# Designing a minibinder against a Clostridium MarR family protein

The target is a Clostridium protein of the MarR family of transcriptional regulators.

Target sequence: MIENNKVEYTESEYIEKLVSLFRALQKNFSDYFVEKTEQFGFSGSQLFSILAIYKNPEINIQELSKLLNLSKSTVSGIVDRLVDQGVIIREIPEENRRTVKLSLSQDFSKKFNVVEIRNEFFADIAKNASIDDLKEVVRGLEKFQELIDKSKK

The site is mostly helical, mixing hydrophobic patches with polar and charged residues. The binder is a helical, 75-residue miniprotein.

Starting binder: MSGLTEKQLERLVRLYMQAVKDADEALKKGEIPKWAIELGIDKEEFLEKGKDREYVYKYAFVYAFMNIIFNPDAD

Computed backbone of the complex, before any changes:
Amino acid sequence: MIENNKVEYTESEYIEKLVSLFRALQKNFSDYFVEKTEQFGFSGSQLFSILAIYKNPEINIQELSKLLNLSKSTVSGIVDRLVDQGVIIREIPEENRRTVKLSLSQDFSKKFNVVEIRNEFFADIAKNASIDDLKEVVRGLEKFQELIDKSKK
Amino acid sequence: MSGLTEKQLERLVRLYMQAVKDADEALKKGEIPKWAIELGIDKEEFLEKGKDREYVYKYAFVYAFMNIIFNPDAD
């Protein structure tokens, strides 16, 4: 009978654990921000449309449909919903009623409070952590950075 | 004032559009873009789920947004 409450890893087992941990951390970070992005209430096609309109001020439906590689009817529906949400402004020039201009409303950028979201992320991690927990995490990350730097020599 | 600055929004859009373009090119080659690897996405997941344009548009946005969050003053 082997009684062992501690696990000692070989070098190769530590390397495997490091790889696994970094992959898990990358995924956990991205999953957190996927959740935050979903809380904004925009589909992927809506996000693309919003940012494409920002980049191409006064873009029309035909041009946007080409960028999205979607039918004009599908894109028109996306734009209608974004106008209803107050995210996009649709204008019809009086002299040329067949030309519809799309632009981003000033309220869109206000939804993305970078400082607040960044602070919330770290506060969520630290919510149930002691100072000693945080010291341990920081020390481990600092050691890893040191090892990375040595490998570059 | 809260929200994205004009400079941050411009950088977000630039990173996002490049990420979408890189995903489209990678999918044509049966490959995974570097930004997806940085998000912890493996190649099998990307090639299967990346067939859905909603997946690509959302995760490319997440990539660009995280870059703004963690490097807000970068160019």
């Amino acid at each position: 009978m082997i009684e062992n409450n501690k696990v000692e890893y070989t070098e190769s087992e530590y390397i495997e654990k490091l790889v696994s941990l970094f992959r898990a951390l990358q995924k956990n970070f991205s999953d957190y921000f996927v959740e935050k992005t979903e809380q904004f209430g925009f589909s992927g096609s809506q996000l693309f449309s919003i940012l494409a309109i920002y980049k191409n001020p006064e873009i029309n439906i035909q041009e946007l449909s080409k960028l999205l590689n979607l039918s004009k009817s599908t894109v028109s529906g996306i734009v209608d919903r974004l106008v209803d949400q107050g995210v996009i402004i649709r204008e019809i020039p009086e002299e040329n009623r067949r030309t519809v201009k799309l632009s981003l409303s000033q309220d869109f950028s206000k939804k993305f409070n970078v400082v607040e979201i960044r602070n919330e992320f770290f506060a969520d991690i630290a919510k149930n952590a002691s100072i000693d927990d945080l010291k341990e995490v920081v020390r481990g990350l600092e050691k890893f950075q040191e090892l990375i730097d040595k490998s570059k020599k | 004032m809260s929200g994205l600055t004009e400079k941050q929004l411009e950088r977000l859009v630039r990173l996002y559009m490049q990420a979408v373009k890189d995903a489209d090119e990678a999918l044509k080659k049966g490959e995974i873009p570097k930004w997806a690897i940085e998000l912890g996405i493996d190649k099998e997941e990307f090639l299967e789920k990346g067939k859905d344009r909603e997946y690509v548009y959302k995760y490319a946005f997440v990539y660009a947004f995280m870059n703004i969050i963690f490097n807000p003053d970068a160019d």

All structures here are modeled, and every effect on binding is a computed estimate that no experiment has checked. Each variant is compared with the parent sequence, the best design so far, and its mutations carry forward only where stated. Target residues are labeled as such; all others belong to the binder.

## Helix 1 and target Phe48

Y16V/E54K replaces Tyr16, which contacts target Phe48 and Leu51, and Glu54, which hydrogen-bonds to target Gly44 and Ser45. This variant is predicted to bind far worse. It cannot be placed reliably on the target, so contacts offer no explanation.

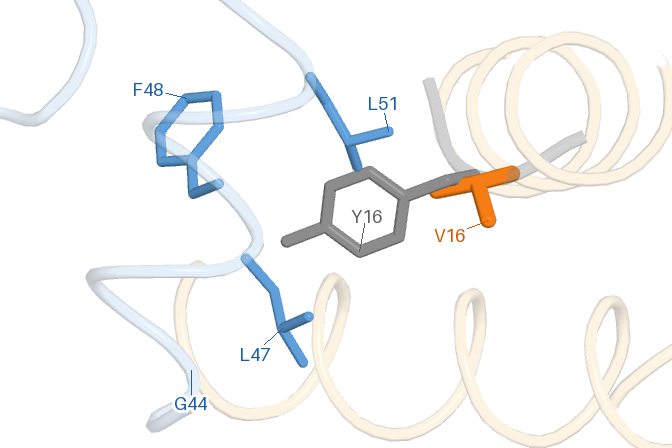
Y16V beside target Phe48 and Leu51, with the old side chain gray, the new one orange and target residues blue. Here and below, any dashes link polar atoms that lie close in one sampled model; a bond that most other predictions lack is treated as absent in the text.

Y16F removes only the hydroxyl of Tyr16, a residue that hydrogen-bonds to the backbone of target Phe48. Carrying Y16F, the modeled complex appears more stable, and this becomes the parent sequence. Phe16 still lies against target Phe48 and Leu51, suggesting that this hydrophobic patch needs the ring more than the hydrogen bond.

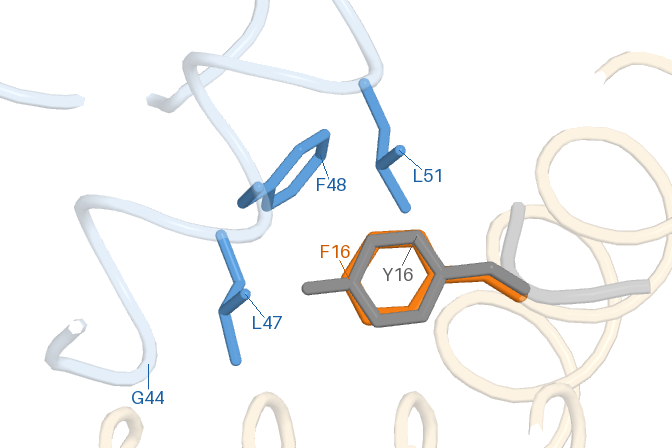
Y16F with target Leu47, Phe48 and Leu51.

## Around target Ser30, Phe33 and Val34

Q8D/V62M changes Gln8, which grazes target Val114, and Val62, which rests on target Phe33 and Val34. The pair is predicted to be strongly unfavorable. Asp8 finds no lasting partner, Met62 extends to target Ser30, and Phe61 loses target Thr37. The longer methionine may disturb neighboring packing, though its effect is not isolated.

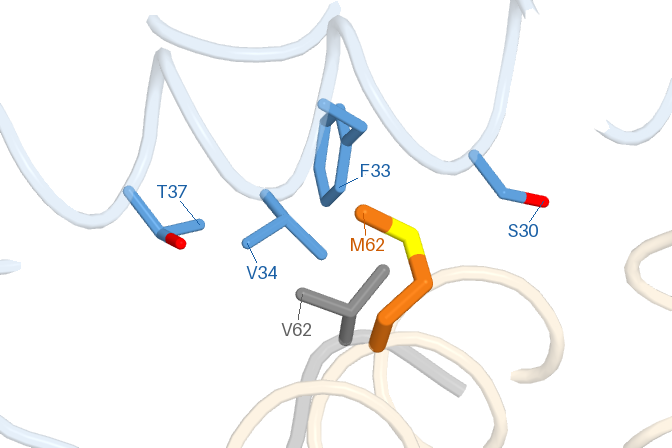
V62M with target Ser30, Phe33 and Val34.

L4Q/L39Q/E45D alters Leu4, on target Ser109 and Phe112; Leu39, whose backbone hydrogen-bonds to target Ser30; and Glu45, salt-bridged to target Lys27. The computed effect is a large reduction in binding. Gln4 and Asp45 disengage, and Gln39 keeps its packing without the hydrogen bond. Losses at separate anchors probably add up.

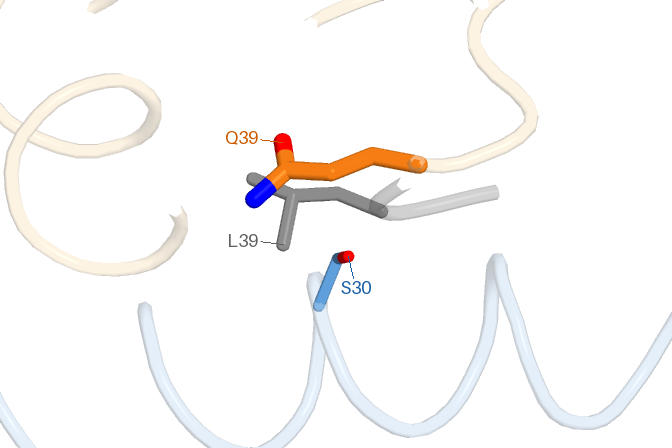
L39Q with target Ser30.

E10Y/Y57G/Y59R replaces Glu10, on target Tyr54; Tyr57, over target Gly44, Ser45 and Phe48; and Tyr59, on target Val34. The prediction is a probable loss in affinity. Arg59 keeps its contact, but Tyr10 and Gly57 only skim the surface. Glycine plausibly costs both aromatic packing and helix stability.

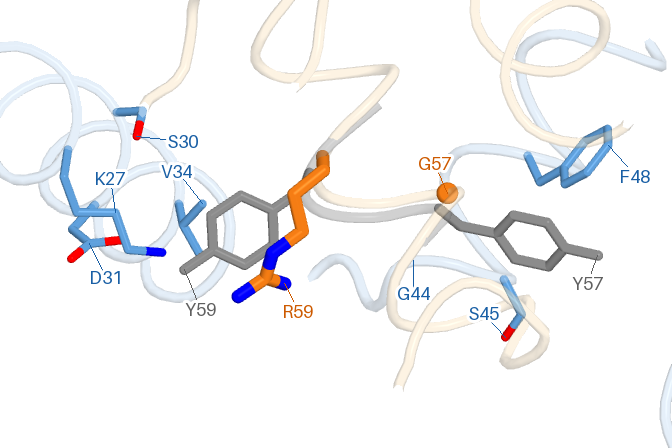
Y57G and Y59R with target Val34, Gly44, Ser45 and Phe48.

D42W/Y59T/V62W changes Asp42, which has no regular partner, along with Tyr59 and Val62, both against target Val34. This variant is expected to bind worse. Trp42 meets target Arg23, Thr59 nearly loses contact, and Trp62 adds target Phe40 and a hydrogen bond to target Thr37. The added contacts do not explain the loss, although position 62 may have little room for bulk.

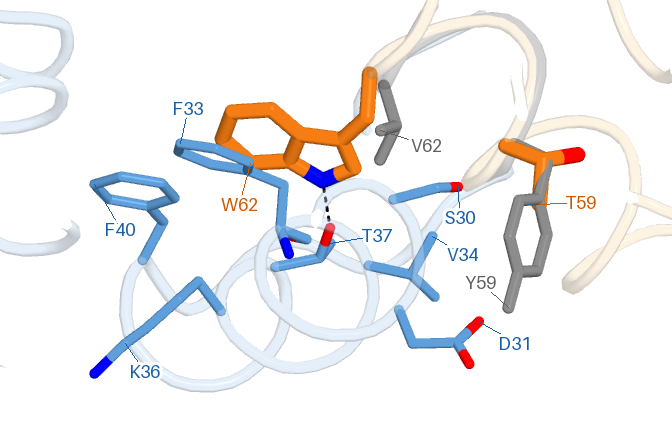
V62W and Y59T with target Phe33, Val34, Thr37 and Phe40.

M66Q replaces a methionine lying against target Phe29, Ser30 and Phe33. The modeled complex appears about as stable as that of the parent sequence, which is retained. Gln66 keeps only target Phe33, while Phe70 picks up target Phe29, perhaps compensating.

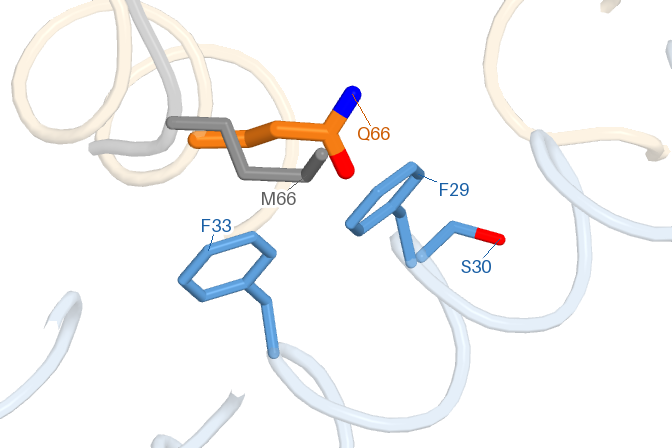
M66Q with target Phe29, Ser30 and Phe33.

## Helix 1 and the N-terminal loop

V13L/L39I changes Val13, nestled among target Leu51, Tyr54 and Lys55, and Leu39, on target Ser30. The pair is predicted to be unfavorable. Ile39 preserves its contacts, but Leu13 loses target Lys55 and Met17 loses target Ala52. A larger residue at position 13 may shift how helix 1 sits.

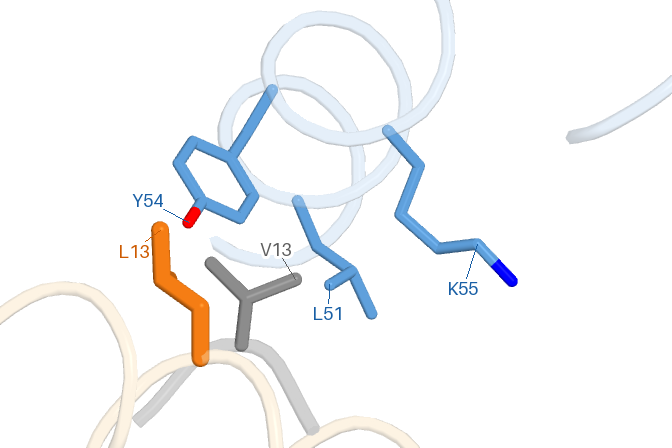
V13L with target Leu51, Tyr54 and Lys55.

L4F/E54P/F70I replaces Leu4, backbone-bonded to target Ser109; Glu54, bonded to target Gly44 and Ser45; and Phe70, on target Phe33 and Phe122. The modeled effect is to reduce binding. Phe4 sits on target Phe112 and Val114, Ile70 moves to target Phe29, and the hydrogen bonds at positions 4 and 54 disappear. Their loss is a plausible cause.

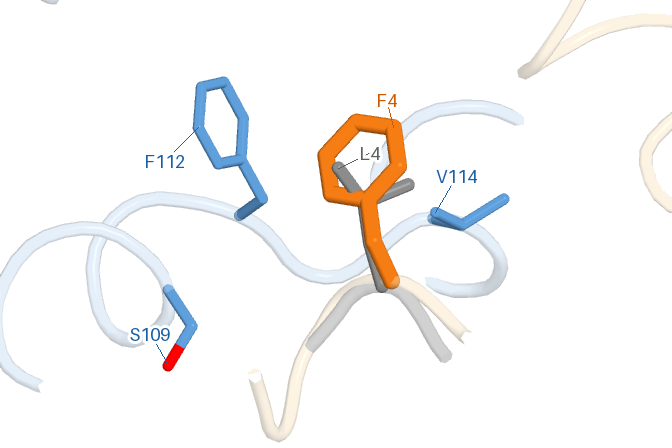
L4F with target Ser109, Phe112 and Val114.

M17F/D75E changes Met17, on target Phe48, Leu51 and Ala52, and Asp75, which has no persistent contact. The prediction is a probable gain in affinity, and both mutations enter the parent sequence. Phe17 keeps those contacts and adds target Lys55, while Glu75 stays unengaged. The rigid ring may cover the patch more fully, though neither mutation is tested alone.

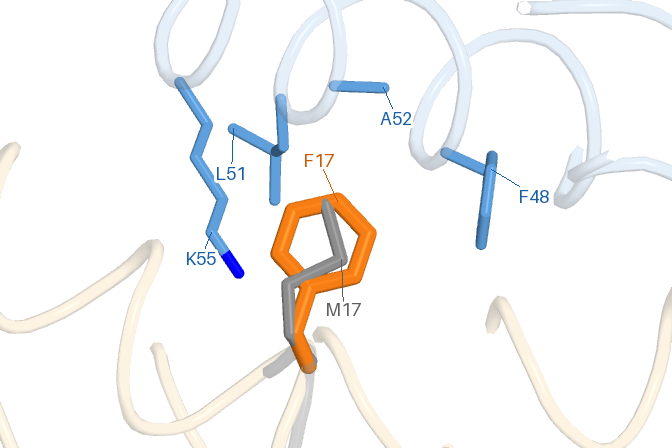
M17F with target Phe48, Leu51, Ala52 and Lys55.

## Along helix 4

K58M/Y59R/M66Q replaces Lys58, salt-bridged to target Glu38; Tyr59, on target Val34; and Met66, on target Phe29, Ser30 and Phe33. This variant is predicted to bind better and becomes the parent sequence. Met58 settles among target Val34, Thr37, Ser43 and Leu47, Arg59 keeps target Val34, and Gln66 hydrogen-bonds to the backbone of target Ser30. Nonpolar packing may be worth more here than a salt bridge competing with water, but the gain belongs to the combination.

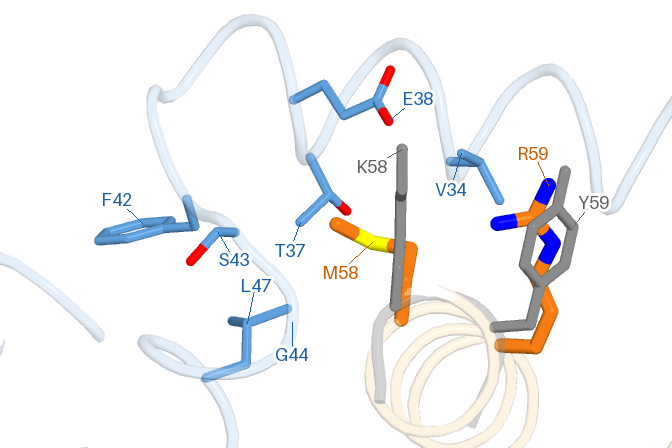
K58M and Y59R with target Val34, Thr37, Glu38 and Leu47.

F17M/R59N/F65R changes Phe17, on the target Phe48 patch; Arg59, on target Val34; and Phe65, against target Phe112 and Ile117. The modeled complex appears far less stable. Met17 loses target Lys55, Asn59 hardly makes contact, and Arg65 hydrogen-bonds to the backbone of target Val115 and Ile117. Leu4 also leaves target Ser109 and Phe112, suggesting that a charge disrupts this hydrophobic corner.

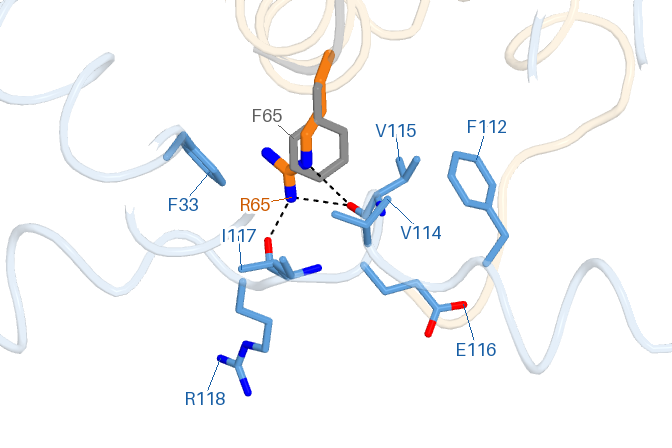
F65R with target Phe33, Phe112, Val115 and Ile117.

E54L/Q66L puts leucines in place of Glu54, hydrogen-bonded to target Gly44 and Ser45, and Gln66, hydrogen-bonded to target Ser30. The pair is computed to be unfavorable. Both leucines pack, but neither keeps the hydrogen bonds. Glutamate probably suits position 54 because a carboxylate can accept bonds from backbone amides exposed at the start of a target helix.

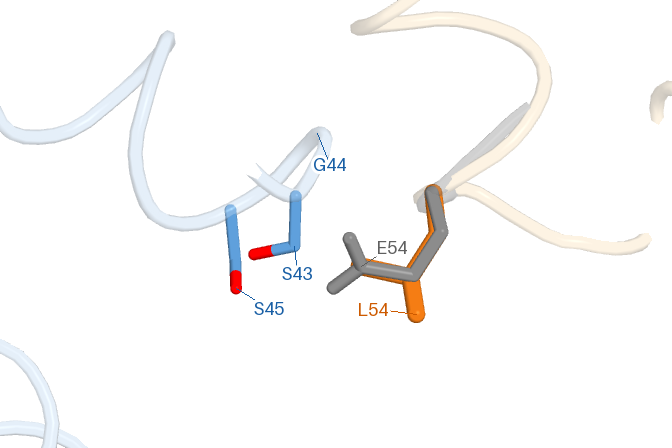
E54L with target Ser43, Gly44 and Ser45.

L9D/I37P/E54K alters Leu9, on target Tyr54 and Phe108; Ile37, whose backbone bonds to target Arg23; and Glu54, at target Gly44 and Ser45. The expected effect is weaker binding. All three new residues make only glancing contact, and Leu4 loses its hold. Charge on a hydrophobic patch, proline in a helix and charge reversal could each contribute.

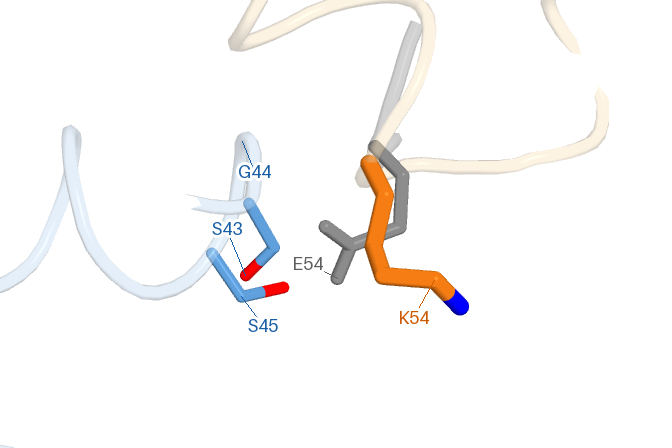
E54K with target Ser43, Gly44 and Ser45.

## The patches around target Phe48 and Phe112

F17Q/I37F/F70L replaces Phe17, on target Phe48, Leu51, Ala52 and Lys55; Ile37, bonded to target Arg23; and Phe70, on target Phe29. The prediction is probably no real difference in affinity, and the parent sequence stays. Gln17 gives up nearly all its packing, and Leu70 keeps its partner. Target Arg23 gains packing from Phe37 and a salt bridge from Asp42, which may offset the loss.

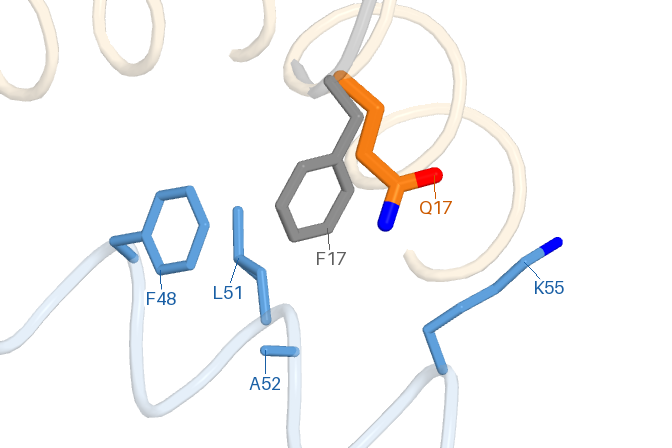
F17Q with target Phe48, Leu51, Ala52 and Lys55.

F16E/M58K changes Phe16, on target Phe48 and Leu51, and Met58, among target Val34, Thr37, Ser43 and Leu47. This variant is predicted to bind far worse. Lys58 regains the salt bridge to target Glu38, while Glu16 remains against the hydrophobic patch. Shielding a carboxylate from water there is likely to be costly.

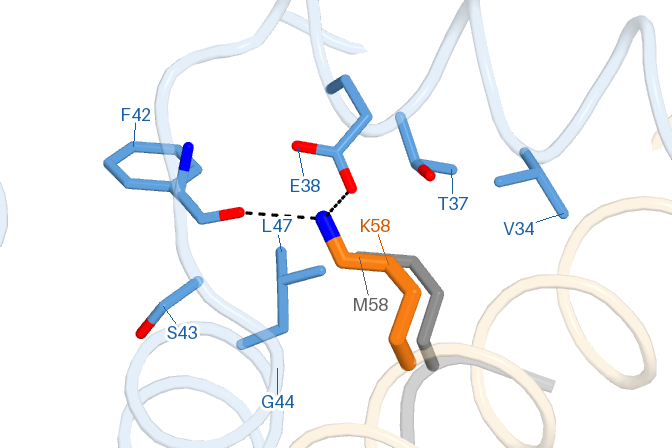
M58K with target Glu38, Phe42, Gly44 and Leu47.

F17L/E38Q/G40N alters Phe17, on the target Phe48 patch, plus the binder's Glu38 and Gly40, which both brush target Gln26. The modeled complex appears less stable. Leu17 loses target Leu51 and Ala52, Gln38 changes little, and Asn40 hydrogen-bonds to target Arg23 as Leu39 loses its bond to target Ser30. Thinner packing or a loop deprived of glycine's flexibility could be responsible.

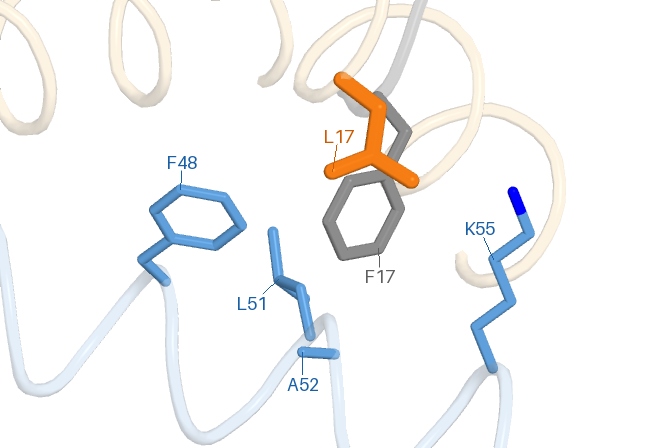
F17L with target Phe48, Leu51, Ala52 and Lys55.

G40N/F65E replaces Gly40, lightly touching target Arg23, Gln26 and Lys27, and Phe65, against target Phe112 and Ile117. The pair is predicted to be unfavorable. Asn40 bonds to the backbone of target Arg23, Glu65 touches only target Val114, and Leu4 loses its anchorage. The parallel with F65R suggests that this corner suits neither charge.

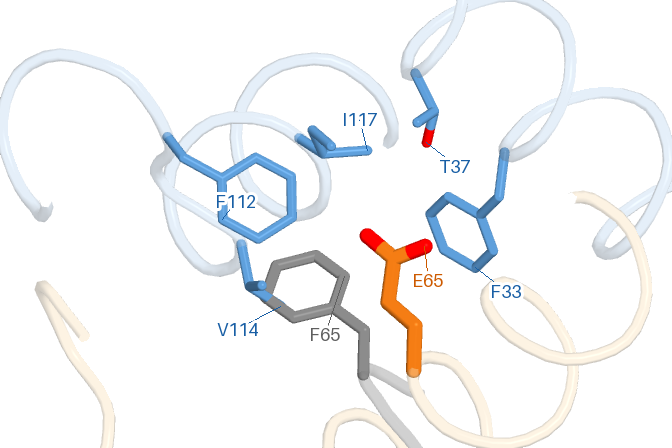
F65E with target Phe112, Val114 and Ile117.

F16T/F17Y changes the adjacent phenylalanines covering target Phe48 and Leu51. The computed effect is to reduce binding. Both new residues keep their partners, so their contacts do not explain the result. A smaller side chain at position 16 and added hydroxyls may match this nonpolar surface less well.

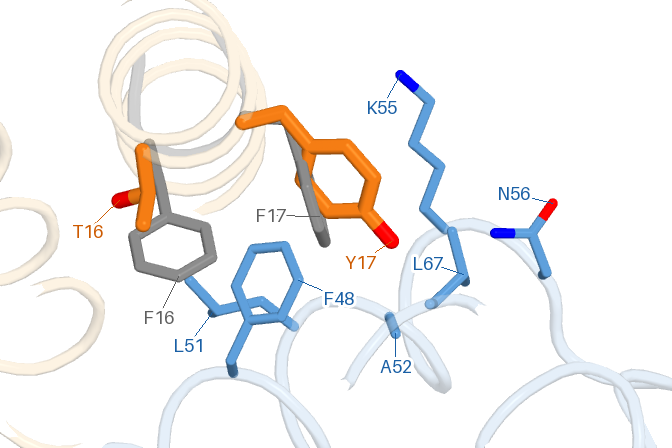
F16T and F17Y with target Phe48, Leu51, Ala52 and Lys55.

## The whole interface

The best design overall carries Y16F/M17F/K58M/Y59R/M66Q/D75E. It is predicted to bind far better than the starting binder, with a confidently modeled interface.

Final binder: MSGLTEKQLERLVRLFFQAVKDADEALKKGEIPKWAIELGIDKEEFLEKGKDREYVYMRAFVYAFQNIIFNPDAE

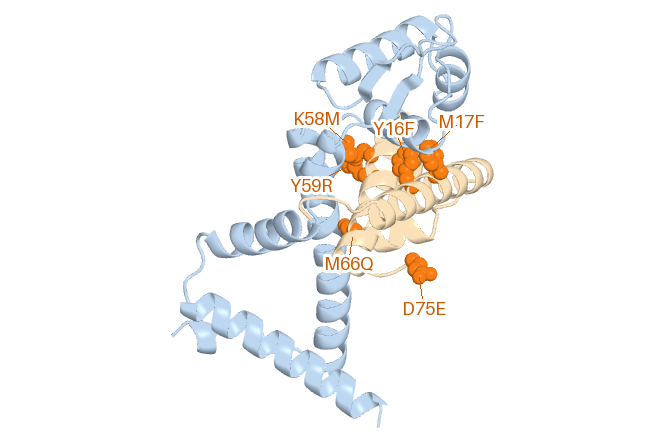
The final complex, with the target pale blue, the binder pale orange and side chains that differ from the start as orange spheres.

The predictions favor hydrophobic packing held in place by a few polar anchors, although most positions are tested only in combination. The clearest preference is phenylalanine over tyrosine at position 16, against target Phe48 and Leu51. Beside it they favor a compact Val13 and Phe17, though the latter can be replaced when other positions change too. On helix 4 they favor Tyr57 over target Phe48, Met58 toward target Leu47, a small Val62 on target Phe33 and Val34, and Phe65, which shares target Phe112 with Leu4. Position 66 accepts methionine or glutamine.

The favored polar anchors are Glu54 at target Gly44 and Ser45, Glu45 at target Lys27, and the backbones of Leu4 and Leu39. The predictions argue against charge at positions 9, 16 and 65, extra bulk at 13 and 62, glycine at 57, and giving up the carboxylate at 54.